# Editing an antibody against actinorhodin polyketide synthase

The target, actinorhodin polyketide synthase: MSANGVTALSIDDFTRILRESAGQDEGVDLSGDIADVSFTDLGYDSLALLEVAGRITRAYGVTLPDEDLDGAETPRAFVDLVNSSLSGS

The starting antibody Fv, numbered sequentially along each chain: VH: QVQLVQSGAEVKKPGASVKVSCKGSGYTSTDHPIHWVRQAPGQRLEWIGEINVKYGTARYNQKFKGRVTLTVDISASTAYMELSSLRSEDTAVYYCARSALWSLAIRIWGQGTLVTVSS VL: DVVMTQSPLSLPVTPGEPASISCRSSQSLQLSPDINLLNWYLQKPGQSPQLLIYGASNRASGVPDRFSGSGSGTDFTLKISRVEAEDVGVYYCMQTLHYPRTFGQGTKVEIK

Backbone model:
Amino acid sequence: MSANGVTALSIDDFTRILRESAGQDEGVDLSGDIADVSFTDLGYDSLALLEVAGRITRAYGVTLPDEDLDGAETPRAFVDLVNSSLSGS
Amino acid sequence: QVQLVQSGAEVKKPGASVKVSCKGSGYTSTDHPIHWVRQAPGQRLEWIGEINVKYGTARYNQKFKGRVTLTVDISASTAYMELSSLRSEDTAVYYCARSALWSLAIRIWGQGTLVTVSS
Amino acid sequence: DVVMTQSPLSLPVTPGEPASISCRSSQSLQLSPDINLLNWYLQKPGQSPQLLIYGASNRASGVPDRFSGSGSGTDFTLKISRVEAEDVGVYYCMQTLHYPRTFGQGTKVEIK
């Protein structure tokens, strides 16, 4: 049960947040199925990702330790981590 | 489990070059940059540069540009720092380190490699 | 280069007492309202640096809760609520917003 009552993060919602935070003109193609493409291959840098993580942490009330985030190299991996945190302890 | 293991101590004469290796284990990702940082005796830590492991592109502290070259061998999971035209002021412990993707914090450090430059 | 200035540079403490270390940067380290790219490290005698705090206030995994970080913009503080013998060493702040990445001078904490 989510402590904050928020719904799970969808890959579509996360893709929208990526577009809003990093801008698509930086050589990033977010069309199509990007769920398993690494963030660096999509053209995102660490500063853009850090801003996105901050937004997600605030919106979903999760705490994502930096070491857990190391494995979140694709949109799917990040979404799975967030949702795992929401459903588990 | 994630480790960075550096090559052993070196003693060099002024004018020589040194190449320090940094072998990573316990991870498969090439998305995390490798940083190089040095510490002269009794001095603060000093950032030398960083290299994008996947693309092999480096950024350098301008203090060292022209004397330092950072490279990677992805197949060996090894990063290298070569410092040329050594001077006694280059005597220091040289560290490699891996930063986190999502925080820019340098979290995993090698054990350090002492480079001594003396005539 | 962004200059990082720590105070004090030497901090002798009695075990069990609190400690506080200041770090000021010559430029803002604020990326966004809630994000400041300032990290704290401890280098114990004979060891590599170890990360204590990232993003000004987040404790790294395994770091005891007696360590806390605060601050924003150009002024940051590391606090140790109750110093233990294992906490001796040199503490460094580091900024990662600007190139080149830069460290403070270090604050040597030792037991009196």

All structures and binding outcomes here are computed predictions, not measurements.

## The rim and the central loop

Problem. Heavy-chain Asp31 packs against and hydrogen-bonds to target Thr40, but lies near the like charge of target Glu73. What does D31L do?

Solution. Predicted binding is about unchanged, so the starting sequence remains the working design. Leucine touches target Ser38, Thr40 and Glu73. Relief from repulsion may be offset by lost hydrogen bonding.

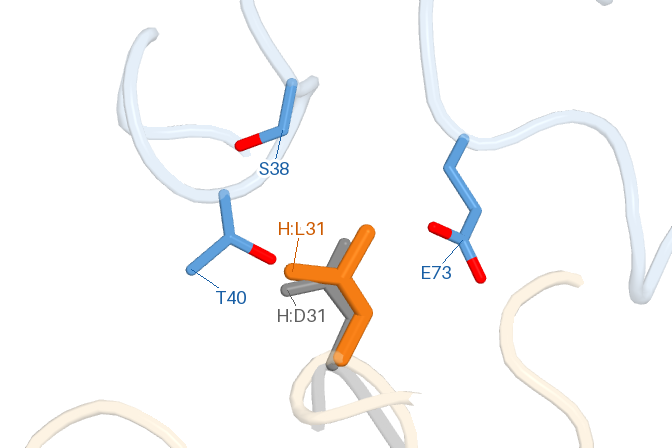
Heavy-chain D31L, with the old side chain gray, the new one orange, and target Ser38, Thr40 and Glu73 blue. The close-ups each come from a single predicted structure, whose polar contacts are dashed; only those that persist from model to model count as bonds in the text.

Problem. Heavy-chain Leu104 touches target Ser46 and Leu47, and heavy-chain Arg107 forms salt bridges with target Asp66 and Asp70. Light-chain Ile35 and Ser61 meet target Leu50 and Glu67, respectively. How do heavy-chain L104I and R107K fare with light-chain I35R and S61W?

Solution. The candidate is inferior by the score and is dropped. It cannot be placed reliably on the target, so contacts offer no explanation.

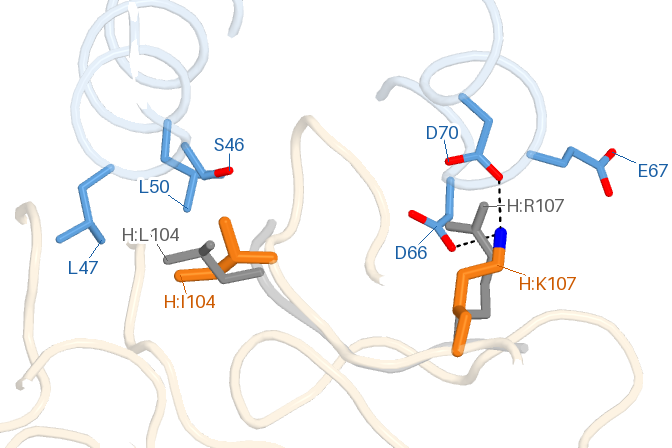
Heavy-chain L104I and R107K beside target Ser46, Leu47, Asp66 and Asp70.

Problem. Heavy-chain Trp102, in CDR-H3, occupies a pocket of target Phe39, Leu49, Ala53, Leu69 and Phe78, and hydrogen-bonds to the target backbone at Leu69 and Ala72. What follows from W102L?

Solution. The edit is computed to be roughly neutral and is not kept. Leucine retains most pocket contacts without either hydrogen bond, suggesting that hydrophobic filling supplies much of this position's value.

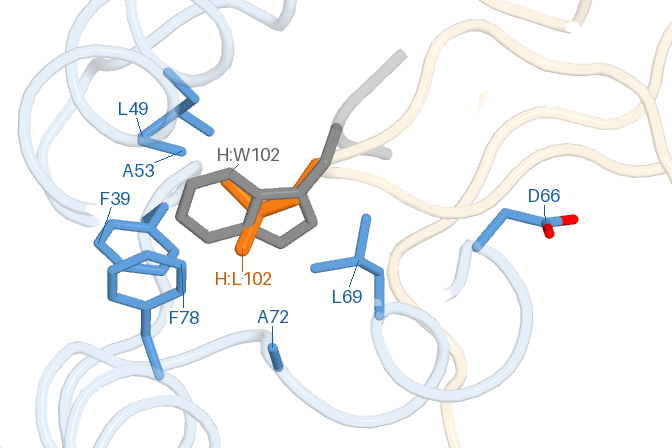
Heavy-chain W102L among target Phe39, Leu49, Leu69 and Phe78.

Problem. Heavy-chain Ser103 hydrogen-bonds to target Asp66. How does S103Q compare?

Solution. It is predicted to impair binding, and serine stays. Glutamine touches target Asp66 without the hydrogen bond, and light-chain Tyr54 loses its bond to that residue's backbone. The longer side chain probably fits this spot poorly.

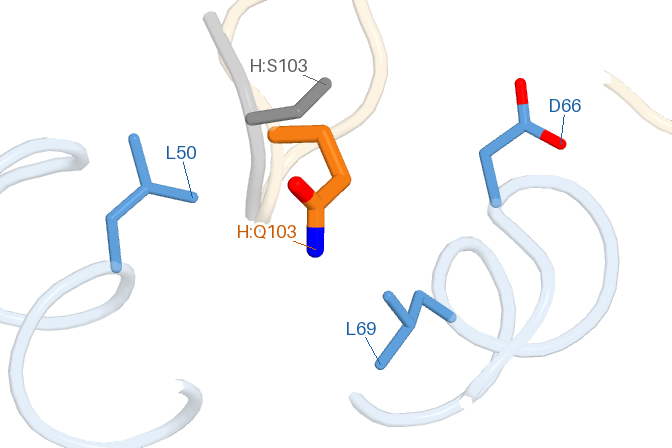
Heavy-chain S103Q near target Leu50, Asp66 and Leu69.

Problem. Heavy-chain Trp102 fills the pocket, heavy-chain Leu104 meets target Ser46 and Leu47, and light-chain Ile35 and Tyr54 contact target Leu50 and Asp66, respectively. What happens with heavy-chain W102I and L104Y plus light-chain I35K and Y54H?

Solution. Computed to be strongly unfavorable, the combination is discarded. No dependable binding geometry emerges, and no single edit can be blamed.

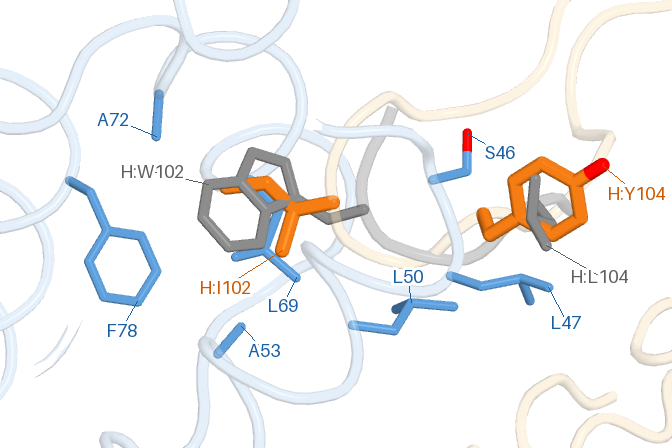
Heavy-chain W102I and L104Y with target Ser46, Leu47, Leu69 and Phe78.

Problem. Heavy-chain Ser29 and Tyr55 hydrogen-bond to target Glu73 and Asp41, respectively. Heavy-chain Leu101 contacts target Ser46, Leu49 and Glu73, while light-chain Leu37 grazes target Leu47 and Leu50. What do heavy-chain S29K, Y55H and L101S do alongside light-chain L37M?

Solution. They are predicted to impair binding and are set aside. The modelled complex is too uncertain to show why.

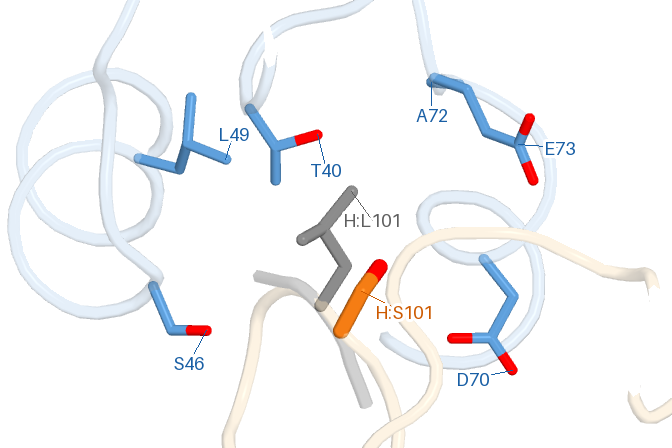
Heavy-chain L101S near target Ser46, Leu49 and Glu73.

Problem. Heavy-chain His32, in CDR-H1, rests against target Asp70 and hydrogen-bonds to it. What is the effect of H32N?

Solution. The candidate is about level by the score, so histidine remains. Asparagine only brushes target Asp70, which suggests that the original bond contributes little.

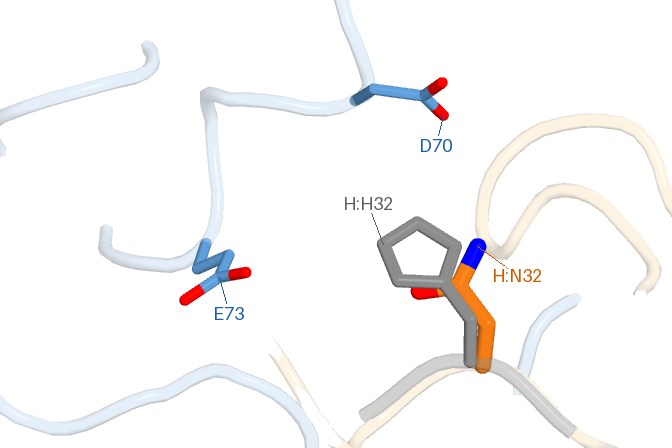
Heavy-chain H32N beside target Asp70 and Glu73.

## The hydrophobic pocket and its surroundings

Problem. Heavy-chain Trp102 still holds the pocket, with two hydrogen bonds to the target backbone. What does W102Y do?

Solution. It is predicted to improve binding and enters the working design. Tyrosine contacts target Leu49, Ala53, Leu69, Ala72 and Phe78, keeping a backbone bond only to Ala72. A smaller ring with a polar tip may balance packing and bond geometry better than tryptophan or leucine can.

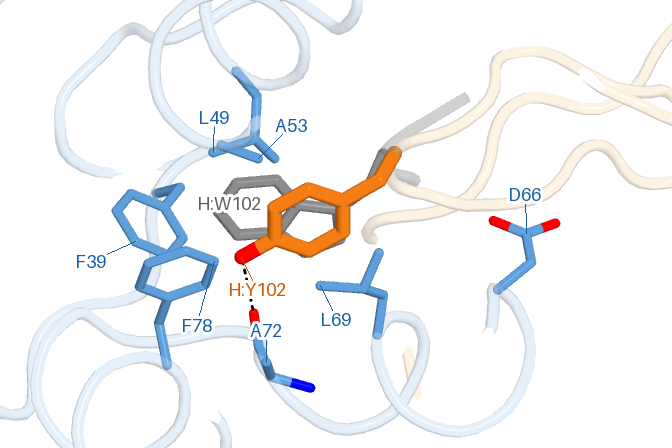
Heavy-chain W102Y among target Leu49, Ala53, Leu69, Ala72 and Phe78.

Problem. Heavy-chain Lys54, in CDR-H2, hydrogen-bonds to target Ser38 and Thr40 and forms a salt bridge with target Asp41. How does K54Y fare?

Solution. The edit is computed to be unfavorable, so lysine stays. Tyrosine lies against target Thr40 and Asp41 and hydrogen-bonds to the latter, but a neutral ring apparently cannot make up for the lost charge pairing.

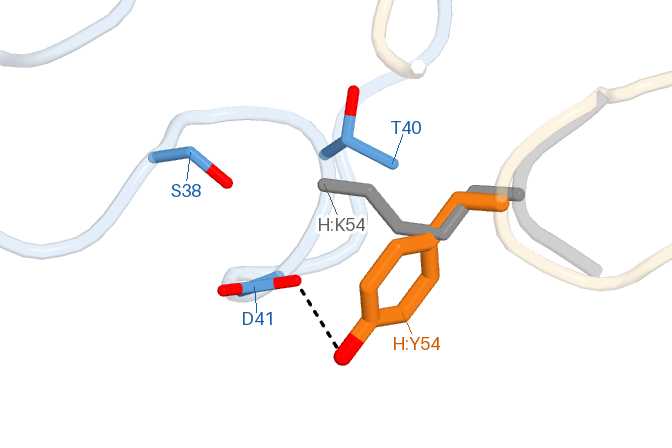
Heavy-chain K54Y beside target Ser38, Thr40 and Asp41.

Problem. Heavy-chain Leu101 touches target Leu49 and Glu73, and its backbone bonds to target Asp70. What comes of L101M?

Solution. Methionine is inferior by the score and is not adopted. It adds contacts with target Phe39 and Ser46, while heavy-chain Asp31 and Lys54 each lose an interaction with target Thr40. Local gains may come at the neighboring loops' expense.

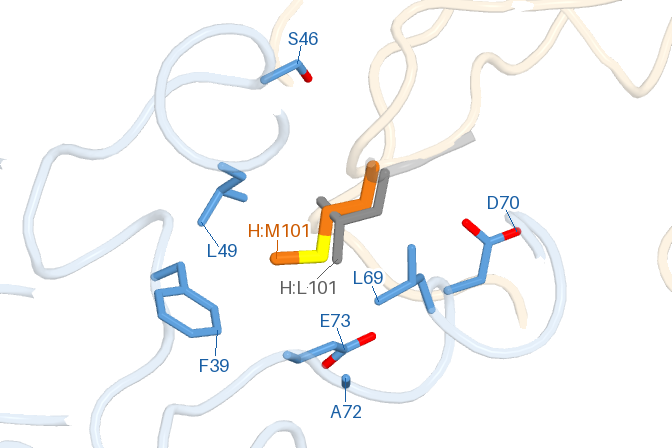
Heavy-chain L101M with target Phe39, Ser46, Leu49 and Glu73.

Problem. Heavy-chain His32 touches target Asp70, heavy-chain Ala100 grazes target Asp66 and Asp70, and heavy-chain Tyr102 fills the pocket. Light-chain Leu31 meets target Leu47, Leu50 and Glu51. How do heavy-chain H32K, A100R and Y102W perform with light-chain L31I?

Solution. Together they are predicted to impair binding, and none is kept. Lysine and arginine both form salt bridges to target Asp70, and arginine also to Asp66. However, tryptophan returns to the pocket and isoleucine makes only faint contact, which may outweigh the new charge pairs.

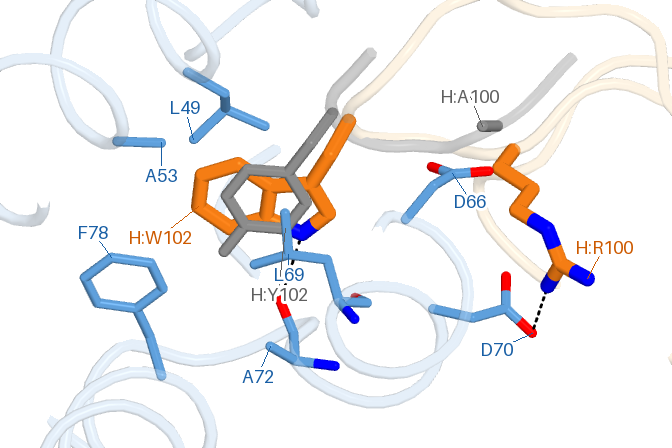
Heavy-chain Y102W and A100R with target Asp66, Leu69, Asp70 and Phe78.

Problem. Light-chain Leu37, in CDR-L1, now rests against target Leu50. What does L37V do?

Solution. This candidate is superior by the score and becomes the working design. Valine scarcely reaches target Leu50, while heavy-chain Leu101 gains packing against target Asp70. Less bulk may let the central loop settle better, though the contacts do not establish this.

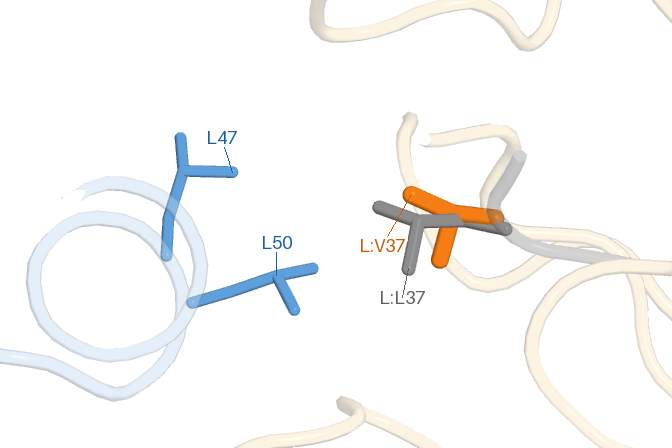
Light-chain L37V near target Leu47 and Leu50.

Problem. From within the pocket, heavy-chain Tyr102 hydrogen-bonds to the backbone of target Ala72. What happens with Y102F?

Solution. The edit is computed to be unfavorable, and tyrosine remains. Phenylalanine keeps the pocket contacts and adds target Phe39, but has no hydroxyl for the bond. Tryptophan also bonds there, so tyrosine's advantage probably combines hydrogen bonding with shape.

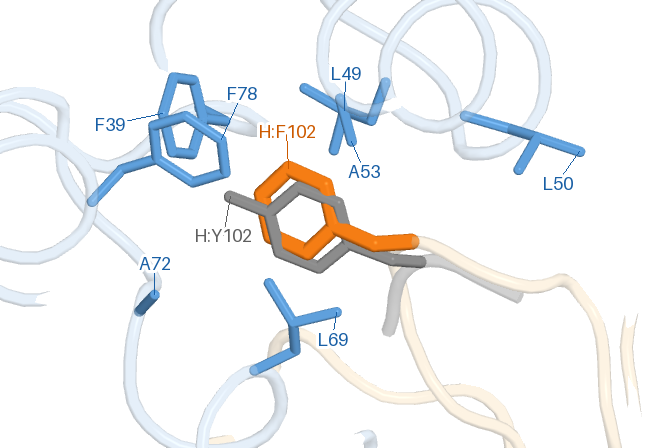
Heavy-chain Y102F among target Phe39, Leu49, Ala72 and Phe78.

Problem. Heavy-chain Leu101 now packs against target Leu49, Asp70 and Glu73, and its backbone bonds to target Ser46 and Asp70. How does L101I compare?

Solution. Isoleucine is predicted to impair binding and is rejected. Of those partners, only target Ser46 and Leu49 remain. Branching closer to the backbone probably suits this site less well.

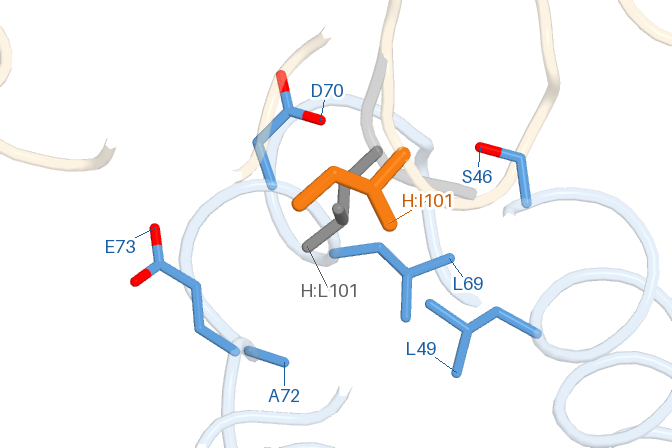
Heavy-chain L101I beside target Ser46, Leu49, Asp70 and Glu73.

## Across the heavy-chain loops

Problem. Heavy-chain Tyr55 bonds to target Asp41. In CDR-H3, Ala100 skims target Asp66 and Asp70, Tyr102 fills the pocket, and Leu104 meets target Ser46 and Leu47. What do heavy-chain Y55R, A100L, Y102W and L104N do?

Solution. The candidate is inferior by the score, leaving the working design unchanged. Leucine touches target Asp70, tryptophan occupies the pocket and asparagine keeps its predecessor's partners, but arginine finds no stable contact. Losing either tyrosine, or placing a polar group against target Leu47, could contribute.

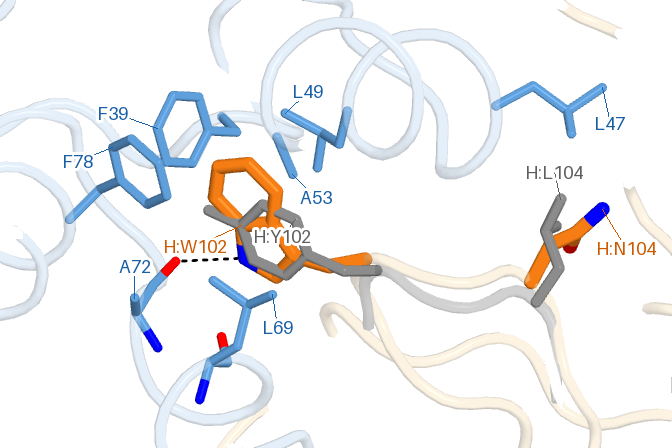
Heavy-chain Y102W and L104N with target Leu47, Leu49, Leu69 and Phe78.

Problem. Heavy-chain Ser29 bonds to target Glu73, heavy-chain Ala100 grazes target Asp66 and Asp70, and heavy-chain Leu101 lies against target Leu49, Asp70 and Glu73. Light-chain Ile35 touches target Leu50. What follows from heavy-chain S29R, A100H and L101S with light-chain I35Y?

Solution. They are predicted to impair binding greatly and are discarded. Without a trustworthy model of the complex, lost hydrophobic packing is only a possible cause.

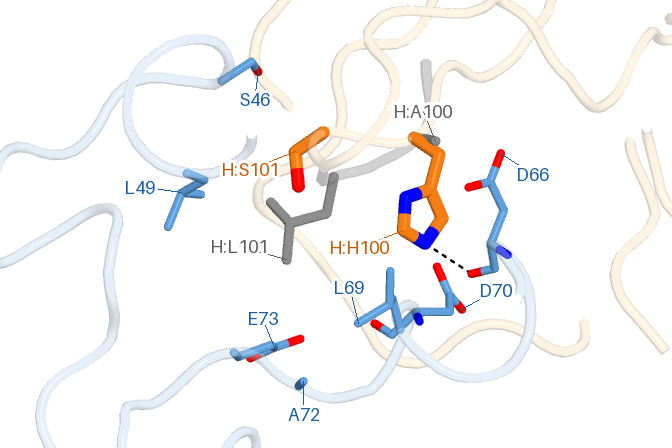
Heavy-chain L101S and A100H near target Leu49, Asp66, Asp70 and Glu73.

Problem. Heavy-chain Asn52, Val53 and Ser99 have no lasting target contact, and heavy-chain Ala100 only brushes target Asp66 and Asp70. How do heavy-chain N52L, V53P, S99Q and A100G fare?

Solution. The set is computed to be favorable and is carried forward. Glutamine hydrogen-bonds to target Ser46, which loses its bond to the heavy-chain Leu101 backbone. The new leucine grazes target Thr40, and heavy-chain Lys54 and Tyr55 gain packing there. Proline and glycine add no contacts but may reshape their loops. The individual contributions cannot be separated.

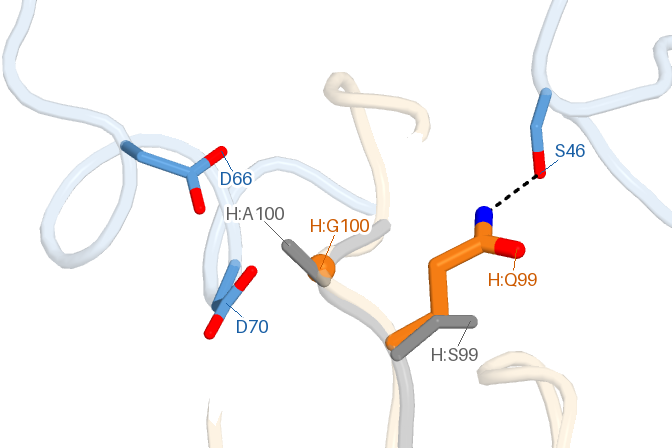
Heavy-chain A100G and S99Q beside target Ser46, Asp66 and Asp70.

## The whole interface

The best design carries heavy-chain N52L, V53P, S99Q, A100G and W102Y with light-chain L37V. By the score, it is far superior to the start.

Its sequence: VH: QVQLVQSGAEVKKPGASVKVSCKGSGYTSTDHPIHWVRQAPGQRLEWIGEILPKYGTARYNQKFKGRVTLTVDISASTAYMELSSLRSEDTAVYYCARQGLYSLAIRIWGQGTLVTVSS VL: DVVMTQSPLSLPVTPGEPASISCRSSQSLQLSPDINVLNWYLQKPGQSPQLLIYGASNRASGVPDRFSGSGSGTDFTLKISRVEAEDVGVYYCMQTLHYPRTFGQGTKVEIK

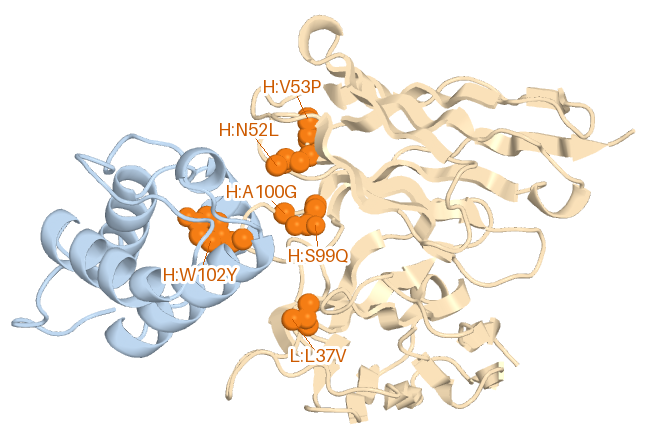
The final complex, with the target pale blue, the binder pale orange and the changed side chains as orange spheres.

The predictions favor a hydrophobic center bordered by partners for the target's acidic residues. At heavy-chain position 102, they prefer tyrosine, which fills the pocket and bonds to the backbone of target Ala72. Beside it, heavy-chain Leu101 does better than methionine or isoleucine, and the short heavy-chain Ser103 suits target Asp66. Heavy-chain Leu104 and light-chain Leu31 and Ile35 cover target Leu47 and Leu50, though none was edited alone, while light-chain position 37 prefers the smaller valine.

Around this center, the modelled salt bridges join heavy-chain Lys54 to target Asp41, heavy-chain Arg107 to target Asp66 and Asp70, and light-chain Asp34 to target Arg58.

The predictions argue against removing the pocket tyrosine's hydroxyl, trading heavy-chain Lys54 for a neutral ring, or replacing several established contact residues at once. Extra contacts or positive charges do not guarantee better predicted binding, and the one favorable combination changed only positions that had little or no contact with the target.